Mutations in a nanobody designed against a NUDIX domain-containing protein

A tryptophan, set between a histidine and a tyrosine on a β-strand, marks the site considered here on a NUDIX domain-containing protein from Bacteroidota. All structures and binding outcomes below are computed, not measured.

Target sequence: MKYIDCVGLIVVENRELMLAFSKNKNAWYLPGGKVDAGETPLQAMQREIREELNMDLPADSLHWYYHITAPAFGENNVEMRQNCFLHQLRQTPQPSAEIGAVRFFSLETYRKEQHQVRGVLLAFEKLQQDGLVD

Starting nanobody (VHH) sequence: QVQLQESGGGLVQAGGSLRLSCAASGSDFFVIKDGWYRQAPGKQRELLASILYDGTTYYADSVKDRFTISRDNAKNTVYLQINSLKPEDTAVYYCNSLRTSEEPYKPDYWGQGTQVTVSS

This is the structural model for those sequences.
Amino acid sequence: MKYIDCVGLIVVENRELMLAFSKNKNAWYLPGGKVDAGETPLQAMQREIREELNMDLPADSLHWYYHITAPAFGENNVEMRQNCFLHQLRQTPQPSAEIGAVRFFSLETYRKEQHQVRGVLLAFEKLQQDGLVD
Amino acid sequence: QVQLQESGGGLVQAGGSLRLSCAASGSDFFVIKDGWYRQAPGKQRELLASILYDGTTYYADSVKDRFTISRDNAKNTVYLQINSLKPEDTAVYYCNSLRTSEEPYKPDYWGQGTQVTVSS
């Protein structure tokens, strides 16, 4: 069993969760990625969002929210360990690199997608428990 | 660790109003959601109103036109204005706060409650 340390961004608007479409994985994910050697999770969150969505997120705009452990989508014997940060948008995201789109989902609309990533389903569960989404 | 303290309850005549306050103290954590609940004897605890970090509010249908939730971030205090009170509103009123970074598994914090009694 291999483990990867990751970060994920939680943006909720109008009771819907913002997800990013990975062109390589053909699936919707929390915006984010792996924590590089020598980075803190906060630094990784800032770097990933700059790379993927062309936003510079101040540290005081990122609030640790939840930790998700789930099988990595599309990989065998890999477990993702993901620190998730709550954020309120101050800019319009601009998808770039491997990200093809950004969209807000309810759990109902997410379940209609071709692929559901386990980590995203766990994020929806926590958000439902907290009353942030339906 | 966060401690929540409700105040502003008491005895009031039907048709009256009260302003409940919930002051938070302890560690300085980001507020995700604040809420007000009540529980009458022999009944389940009922969500009345909540306010999210983005200002979005929710109200239960039973109180929608009479209760107003608000938050003063500078005072770390959430309020519930309760108007046009009826004897049926008699209950212990609790505040609840969901905050970041206290503990990975700690979902929320609760106050000890403040009694509201509405006489006919």

Residues are numbered sequentially along each chain, not by an antibody scheme. Every mutation is in the binder, and each variant is made from and compared with the parent, the best design up to that point.

Y53W replaces the CDR2 tyrosine that packs against target Leu86 and Gln88. The variant is predicted to engage the target much less strongly than the parent does. It has no reliable bound pose, and the larger indole may not fit the space the phenol occupies.

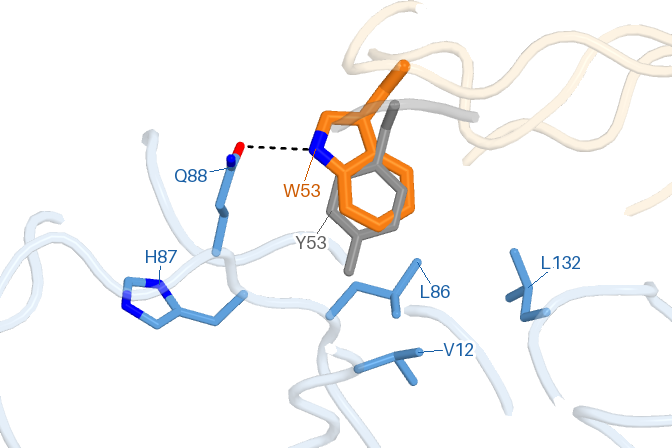
Y53W near target Val12, Leu86, Gln88 and Leu132, with the old side chain gray, the new one orange and target residues blue. In every panel, a dashed line is a polar contact in that particular model; the text goes by what most predictions agree on, which may be fewer bonds.

T100F changes a CDR3 threonine lying against target His63 and Trp64. Incorporating it is expected to reduce affinity sharply. The complex cannot be placed with confidence, perhaps because a phenyl ring is too bulky so close to the target strand.

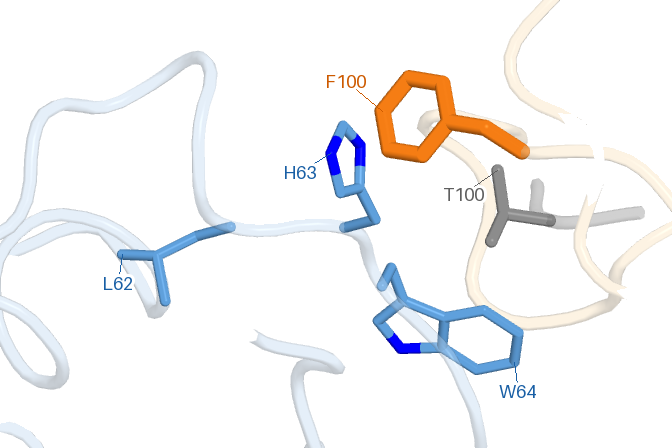
T100F beside target Leu62, His63 and Trp64.

L98R+S101G alters two CDR3 residues: Leu98 rests on target Asp130, and Ser101 grazes target Trp64. For predicted binding, the pair is detrimental. No dependable pose supports a salt bridge from the arginine to Asp130. Lost leucine packing or a more flexible loop could be responsible.

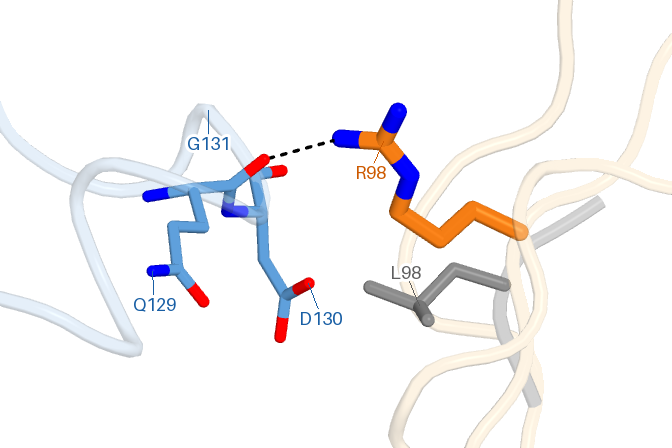
L98R beside target Gln129, Asp130 and Gly131.

Consider D54N+P104Y, where CDR2 Asp54 lightly touches target Val12 and Gln88 and CDR3 Pro104 has no lasting contact. Relative to the parent, predicted affinity is lowered. The binding mode is uncertain, and the loss cannot be assigned to either mutation.

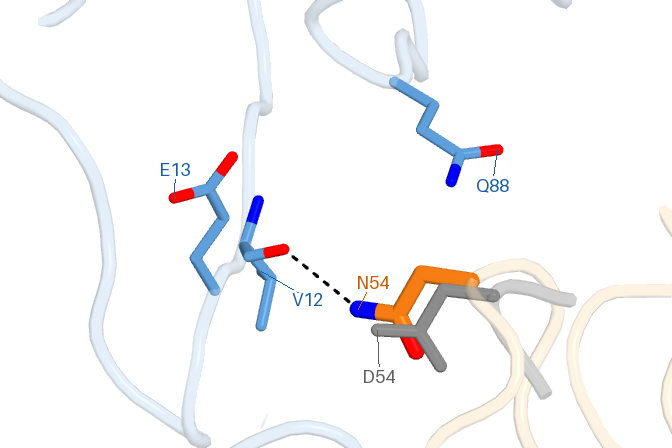
D54N, from D54N+P104Y, near target Val12, Glu13 and Gln88.

D54N+S101D combines the same asparagine with replacement of the serine at the edge of target Trp64. Modelled binding stays about where it was. Binder Asn54 hydrogen-bonds to the target's Val12 backbone and packs on Gln88, binder Tyr53 gains a hydrogen bond to the target's His87 backbone, and Asp101 makes no steady contact. The added contacts bring no net gain, and the parent is retained.

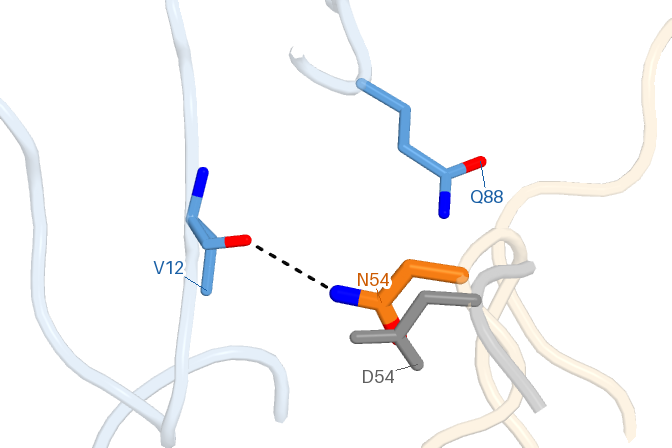
D54N, from D54N+S101D, beside target Val12 and Gln88.

Y53T puts a small polar residue in place of the ring on target Leu86 and Gln88. This variant is computed to engage the target far more weakly than the parent. No convincing pose emerges, probably because threonine is too short to cover the same surface.

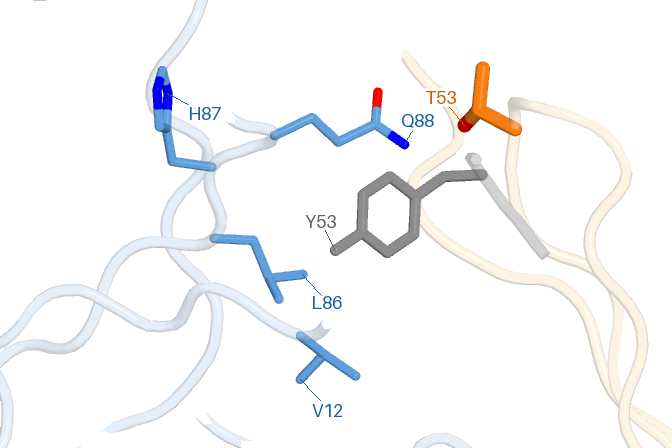
Y53T near target Val12, Leu86, His87 and Gln88.

Y53I+T100N changes both the tyrosine on target Leu86 and Gln88 and the threonine on target His63 and Trp64. Incorporating the pair is predicted to cut affinity substantially. The pose is unresolved, and with two contact residues changed, neither can be singled out.

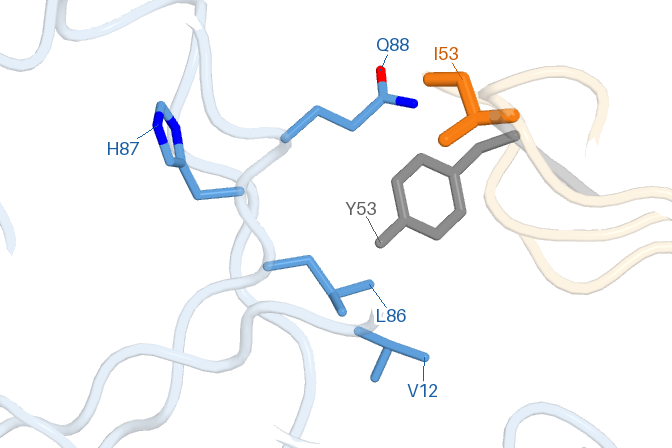
Y53I near target Val12, Leu86, His87 and Gln88.

F30S removes the CDR1 ring that packs against target His63 and Leu86. As far as modelled binding goes, it is strongly detrimental. The variant lacks a trustworthy pose, and serine presumably cannot supply the broad nonpolar face of phenylalanine.

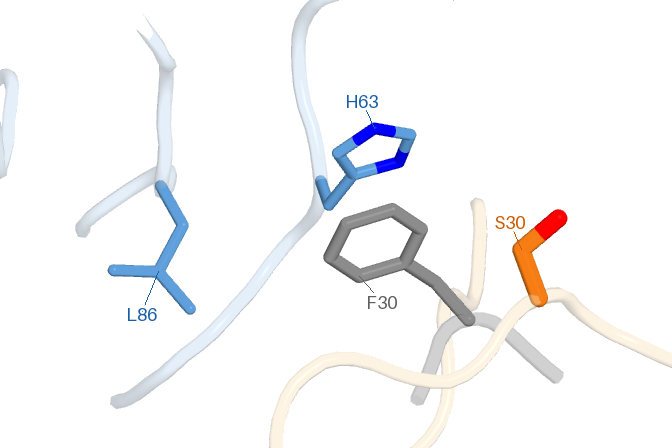
F30S beside target His63 and Leu86.

Consider Y53L, an aliphatic replacement for the tyrosine on target Leu86 and Gln88. Predicted affinity is greatly lowered. No binding mode is well defined, which suggests that hydrophobicity alone cannot substitute for the shape and hydroxyl of tyrosine.

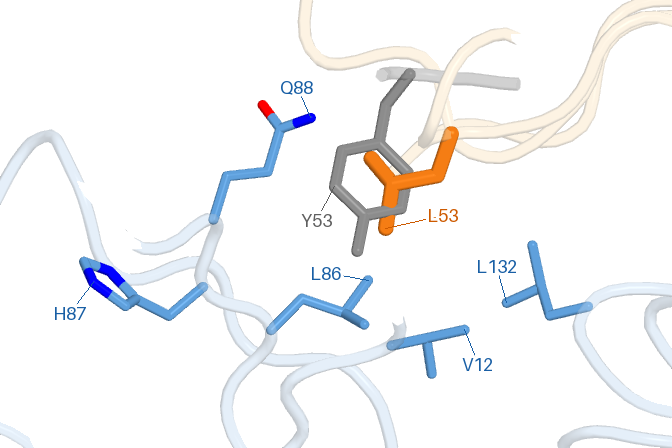
Y53L near target Val12, Leu86, Gln88 and Leu132.

Y53L+T100H adds to that leucine a histidine in place of the threonine against target His63 and Trp64. Computed binding goes down steeply, again without a reliable pose. Y53L alone gives a large predicted loss, so the variant shows only that histidine does not rescue it.

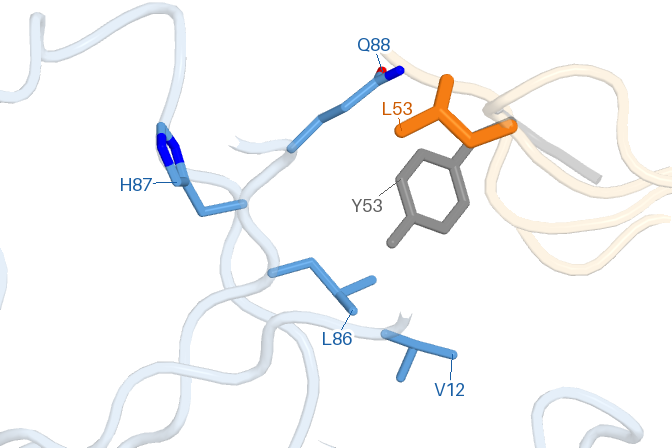
Y53L, from Y53L+T100H, near target Val12, Leu86, His87 and Gln88.

Y58K replaces a CDR2 tyrosine that has no steady contact with the target. The variant is predicted to engage the target much more strongly than the parent does. Lys58 forms a salt bridge with target Asp134, which apparently outweighs the like charge of nearby target Arg15. Elsewhere in CDR2, Tyr53 and Asp54 gain hydrogen bonds to the backbones of target His87 and Asn14, respectively, and Thr56 packs on Arg15. The charge pair may help seat the whole loop. This variant becomes the parent.

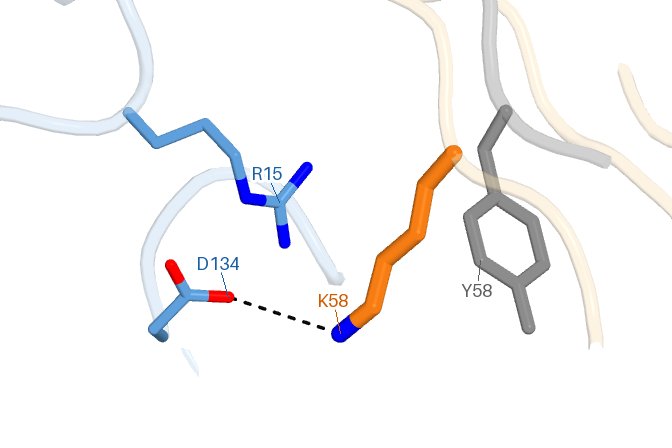
Y58K with target Arg15 and Asp134.

L52I exchanges the CDR2 leucine on target Leu132 for its isomer. Incorporating it is expected to boost affinity. Ile52 keeps that contact, and binder Thr56 now also packs on target Asn14. The contacts explain little, though β-branching may subtly improve the fit or steady the loop. L52I is carried forward with Y58K.

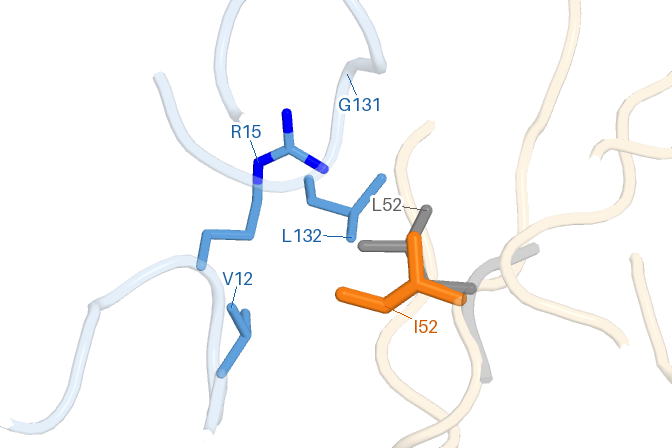
L52I near target Val12, Arg15, Gly131 and Leu132.

P104Y+K106Q changes two CDR3 residues, neither in persistent contact with the target. For predicted binding, the pair is beneficial. Tyr104 packs on target Trp64, while Gln106 packs on target Tyr65 and hydrogen-bonds to its backbone and to target Lys126. Binder Thr100 gains a hydrogen bond to the Trp64 backbone, and binder Lys33 packs on target Asp130 and Leu132, although Thr56 leaves Asn14.

Aromatic packing and the removal of a positive charge near Lys126 are both plausible contributors. Neither mutation is tested alone, and P104Y also appears in the unfavorable D54N+P104Y variant, so the credit belongs to the pair. Both join the parent.

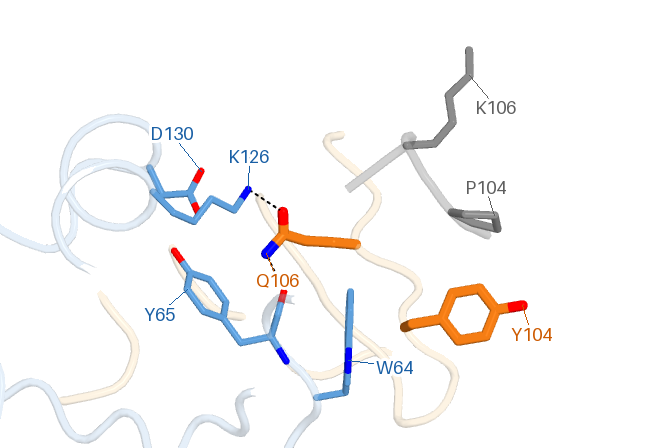
P104Y+K106Q with target Trp64, Tyr65, Lys126 and Asp130, the old binder laid onto the new pose.

Consider Y105H, at a CDR3 tyrosine that only brushes target Trp64. Predicted affinity is neither appreciably raised nor lowered. The histidine makes the same marginal contact, so this ring probably contributes little. The parent keeps Tyr105.

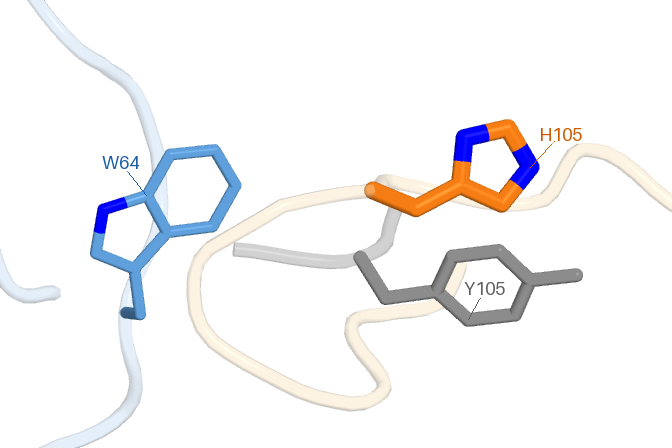
Y105H near target Trp64.

I32V shortens the CDR1 isoleucine that contacts target Tyr65, Leu86 and Leu132. Modelled binding stays essentially put. Valine retains both leucines but no longer reaches Tyr65, while binder Lys33 loses its packing on Leu132 and binder Gln106 its hydrogen bond to the Tyr65 backbone. The leucine contacts may be the ones that matter most here. Ile32 is kept.

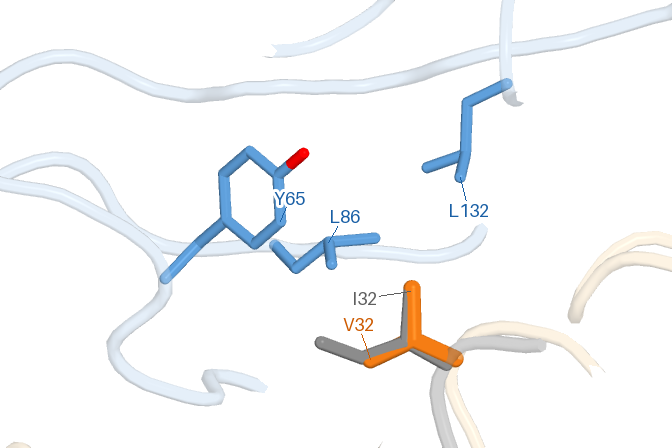
I32V beside target Tyr65, Leu86 and Leu132.

D54H replaces the aspartate that now hydrogen-bonds to the backbone of target Asn14. The variant is predicted to engage the target far less strongly than the parent does. His54 instead hydrogen-bonds to the target's Val12 backbone and packs on Gln88. Binder Tyr53 loses the hydrogen bond and packing it makes with Val12 in this parent, and binder Lys33 comes off target Leu132. Asn54 makes similar contacts without a net penalty in D54N+S101D, on an earlier parent, so the cost here probably comes from giving up the Asn14 bond and displacing Tyr53.

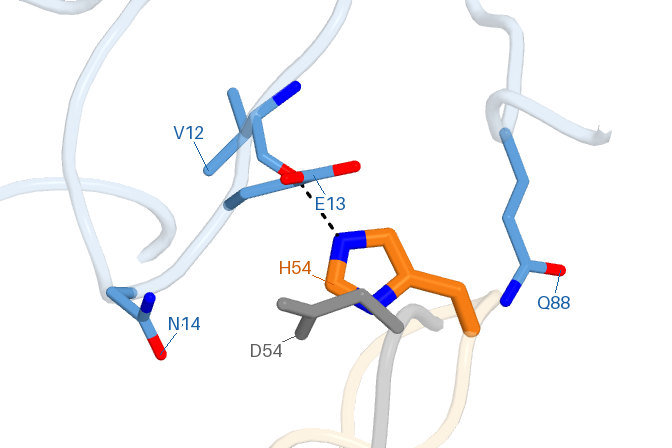
D54H near target Val12, Glu13, Asn14 and Gln88.

F30L replaces the phenylalanine that, in this parent, packs on target His63. Incorporating it is expected to reduce affinity. Leucine still touches His63, but binder Lys33 loses its packing on target Leu132 and binder Thr100 its hydrogen bond to the target's Trp64 backbone. Together with F30S, this suggests that the flat ring helps position the binder in a way smaller side chains do not.

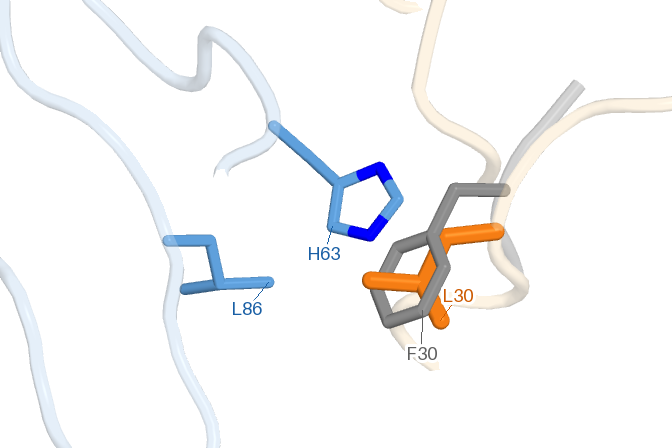
F30L beside target His63 and Leu86.

Y53R replaces a tyrosine that by now hydrogen-bonds to the backbones of target Val12 and His87 and packs on Val12, Leu86, Gln88 and Leu132. As far as computed binding goes, it is highly detrimental. No credible pose remains. A flexible, charged side chain seems ill suited to this largely nonpolar patch, which appears to favor the particular geometry of tyrosine.

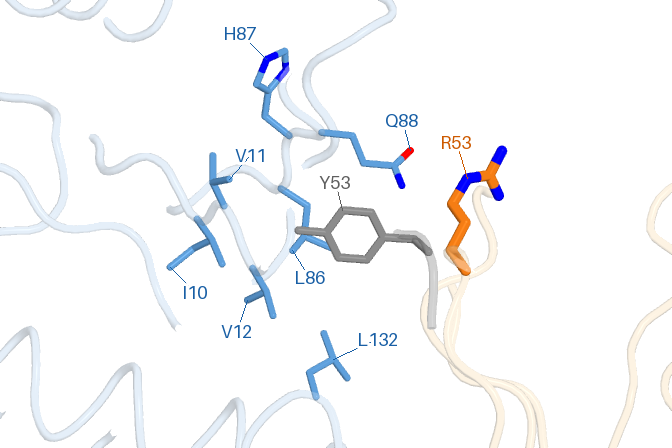
Y53R near target Val12, Leu86, His87, Gln88 and Leu132.

The best design overall is L52I+Y58K+P104Y+K106Q. It is predicted to bind far better than the starting nanobody, and its interface is modelled with confidence.

Final sequence: QVQLQESGGGLVQAGGSLRLSCAASGSDFFVIKDGWYRQAPGKQRELLASIIYDGTTKYADSVKDRFTISRDNAKNTVYLQINSLKPEDTAVYYCNSLRTSEEYYQPDYWGQGTQVTVSS

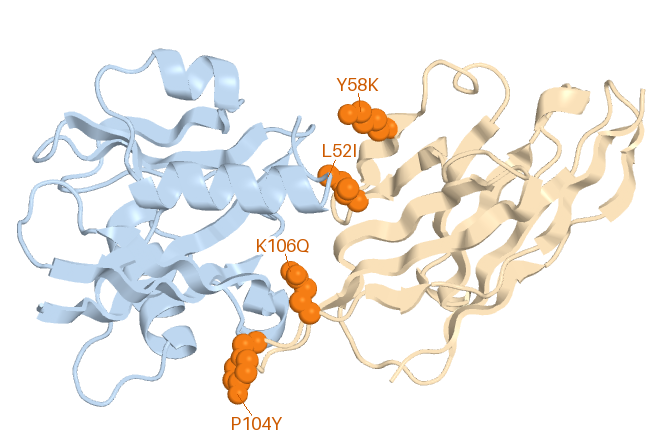
The final complex, with the target pale blue, the binder pale orange and side chains that differ from the start as orange spheres.

The predictions favor a binder that covers the target's nonpolar Val12, Leu86 and Leu132 patch and hydrogen-bonds to the backbone around it. In CDR2, that means tyrosine at position 53, isoleucine over leucine at 52, aspartate at 54 for the Asn14 backbone, and lysine at 58 to pair with Asp134. In CDR1, they favor phenylalanine at 30 against His63 and either isoleucine or valine at 32, with Lys33 retained against Asp130. In CDR3, they favor the compact Thr100 beside Trp64, and Tyr104 together with Gln106 to engage Trp64, Tyr65 and Lys126. Position 105 accepts tyrosine or histidine.

The same predictions argue against every tested replacement of Tyr53, smaller side chains at 30, phenylalanine at 100 and histidine at 54. L98R+S101G and D54N+P104Y are disfavored as pairs, with the individual contributions unresolved.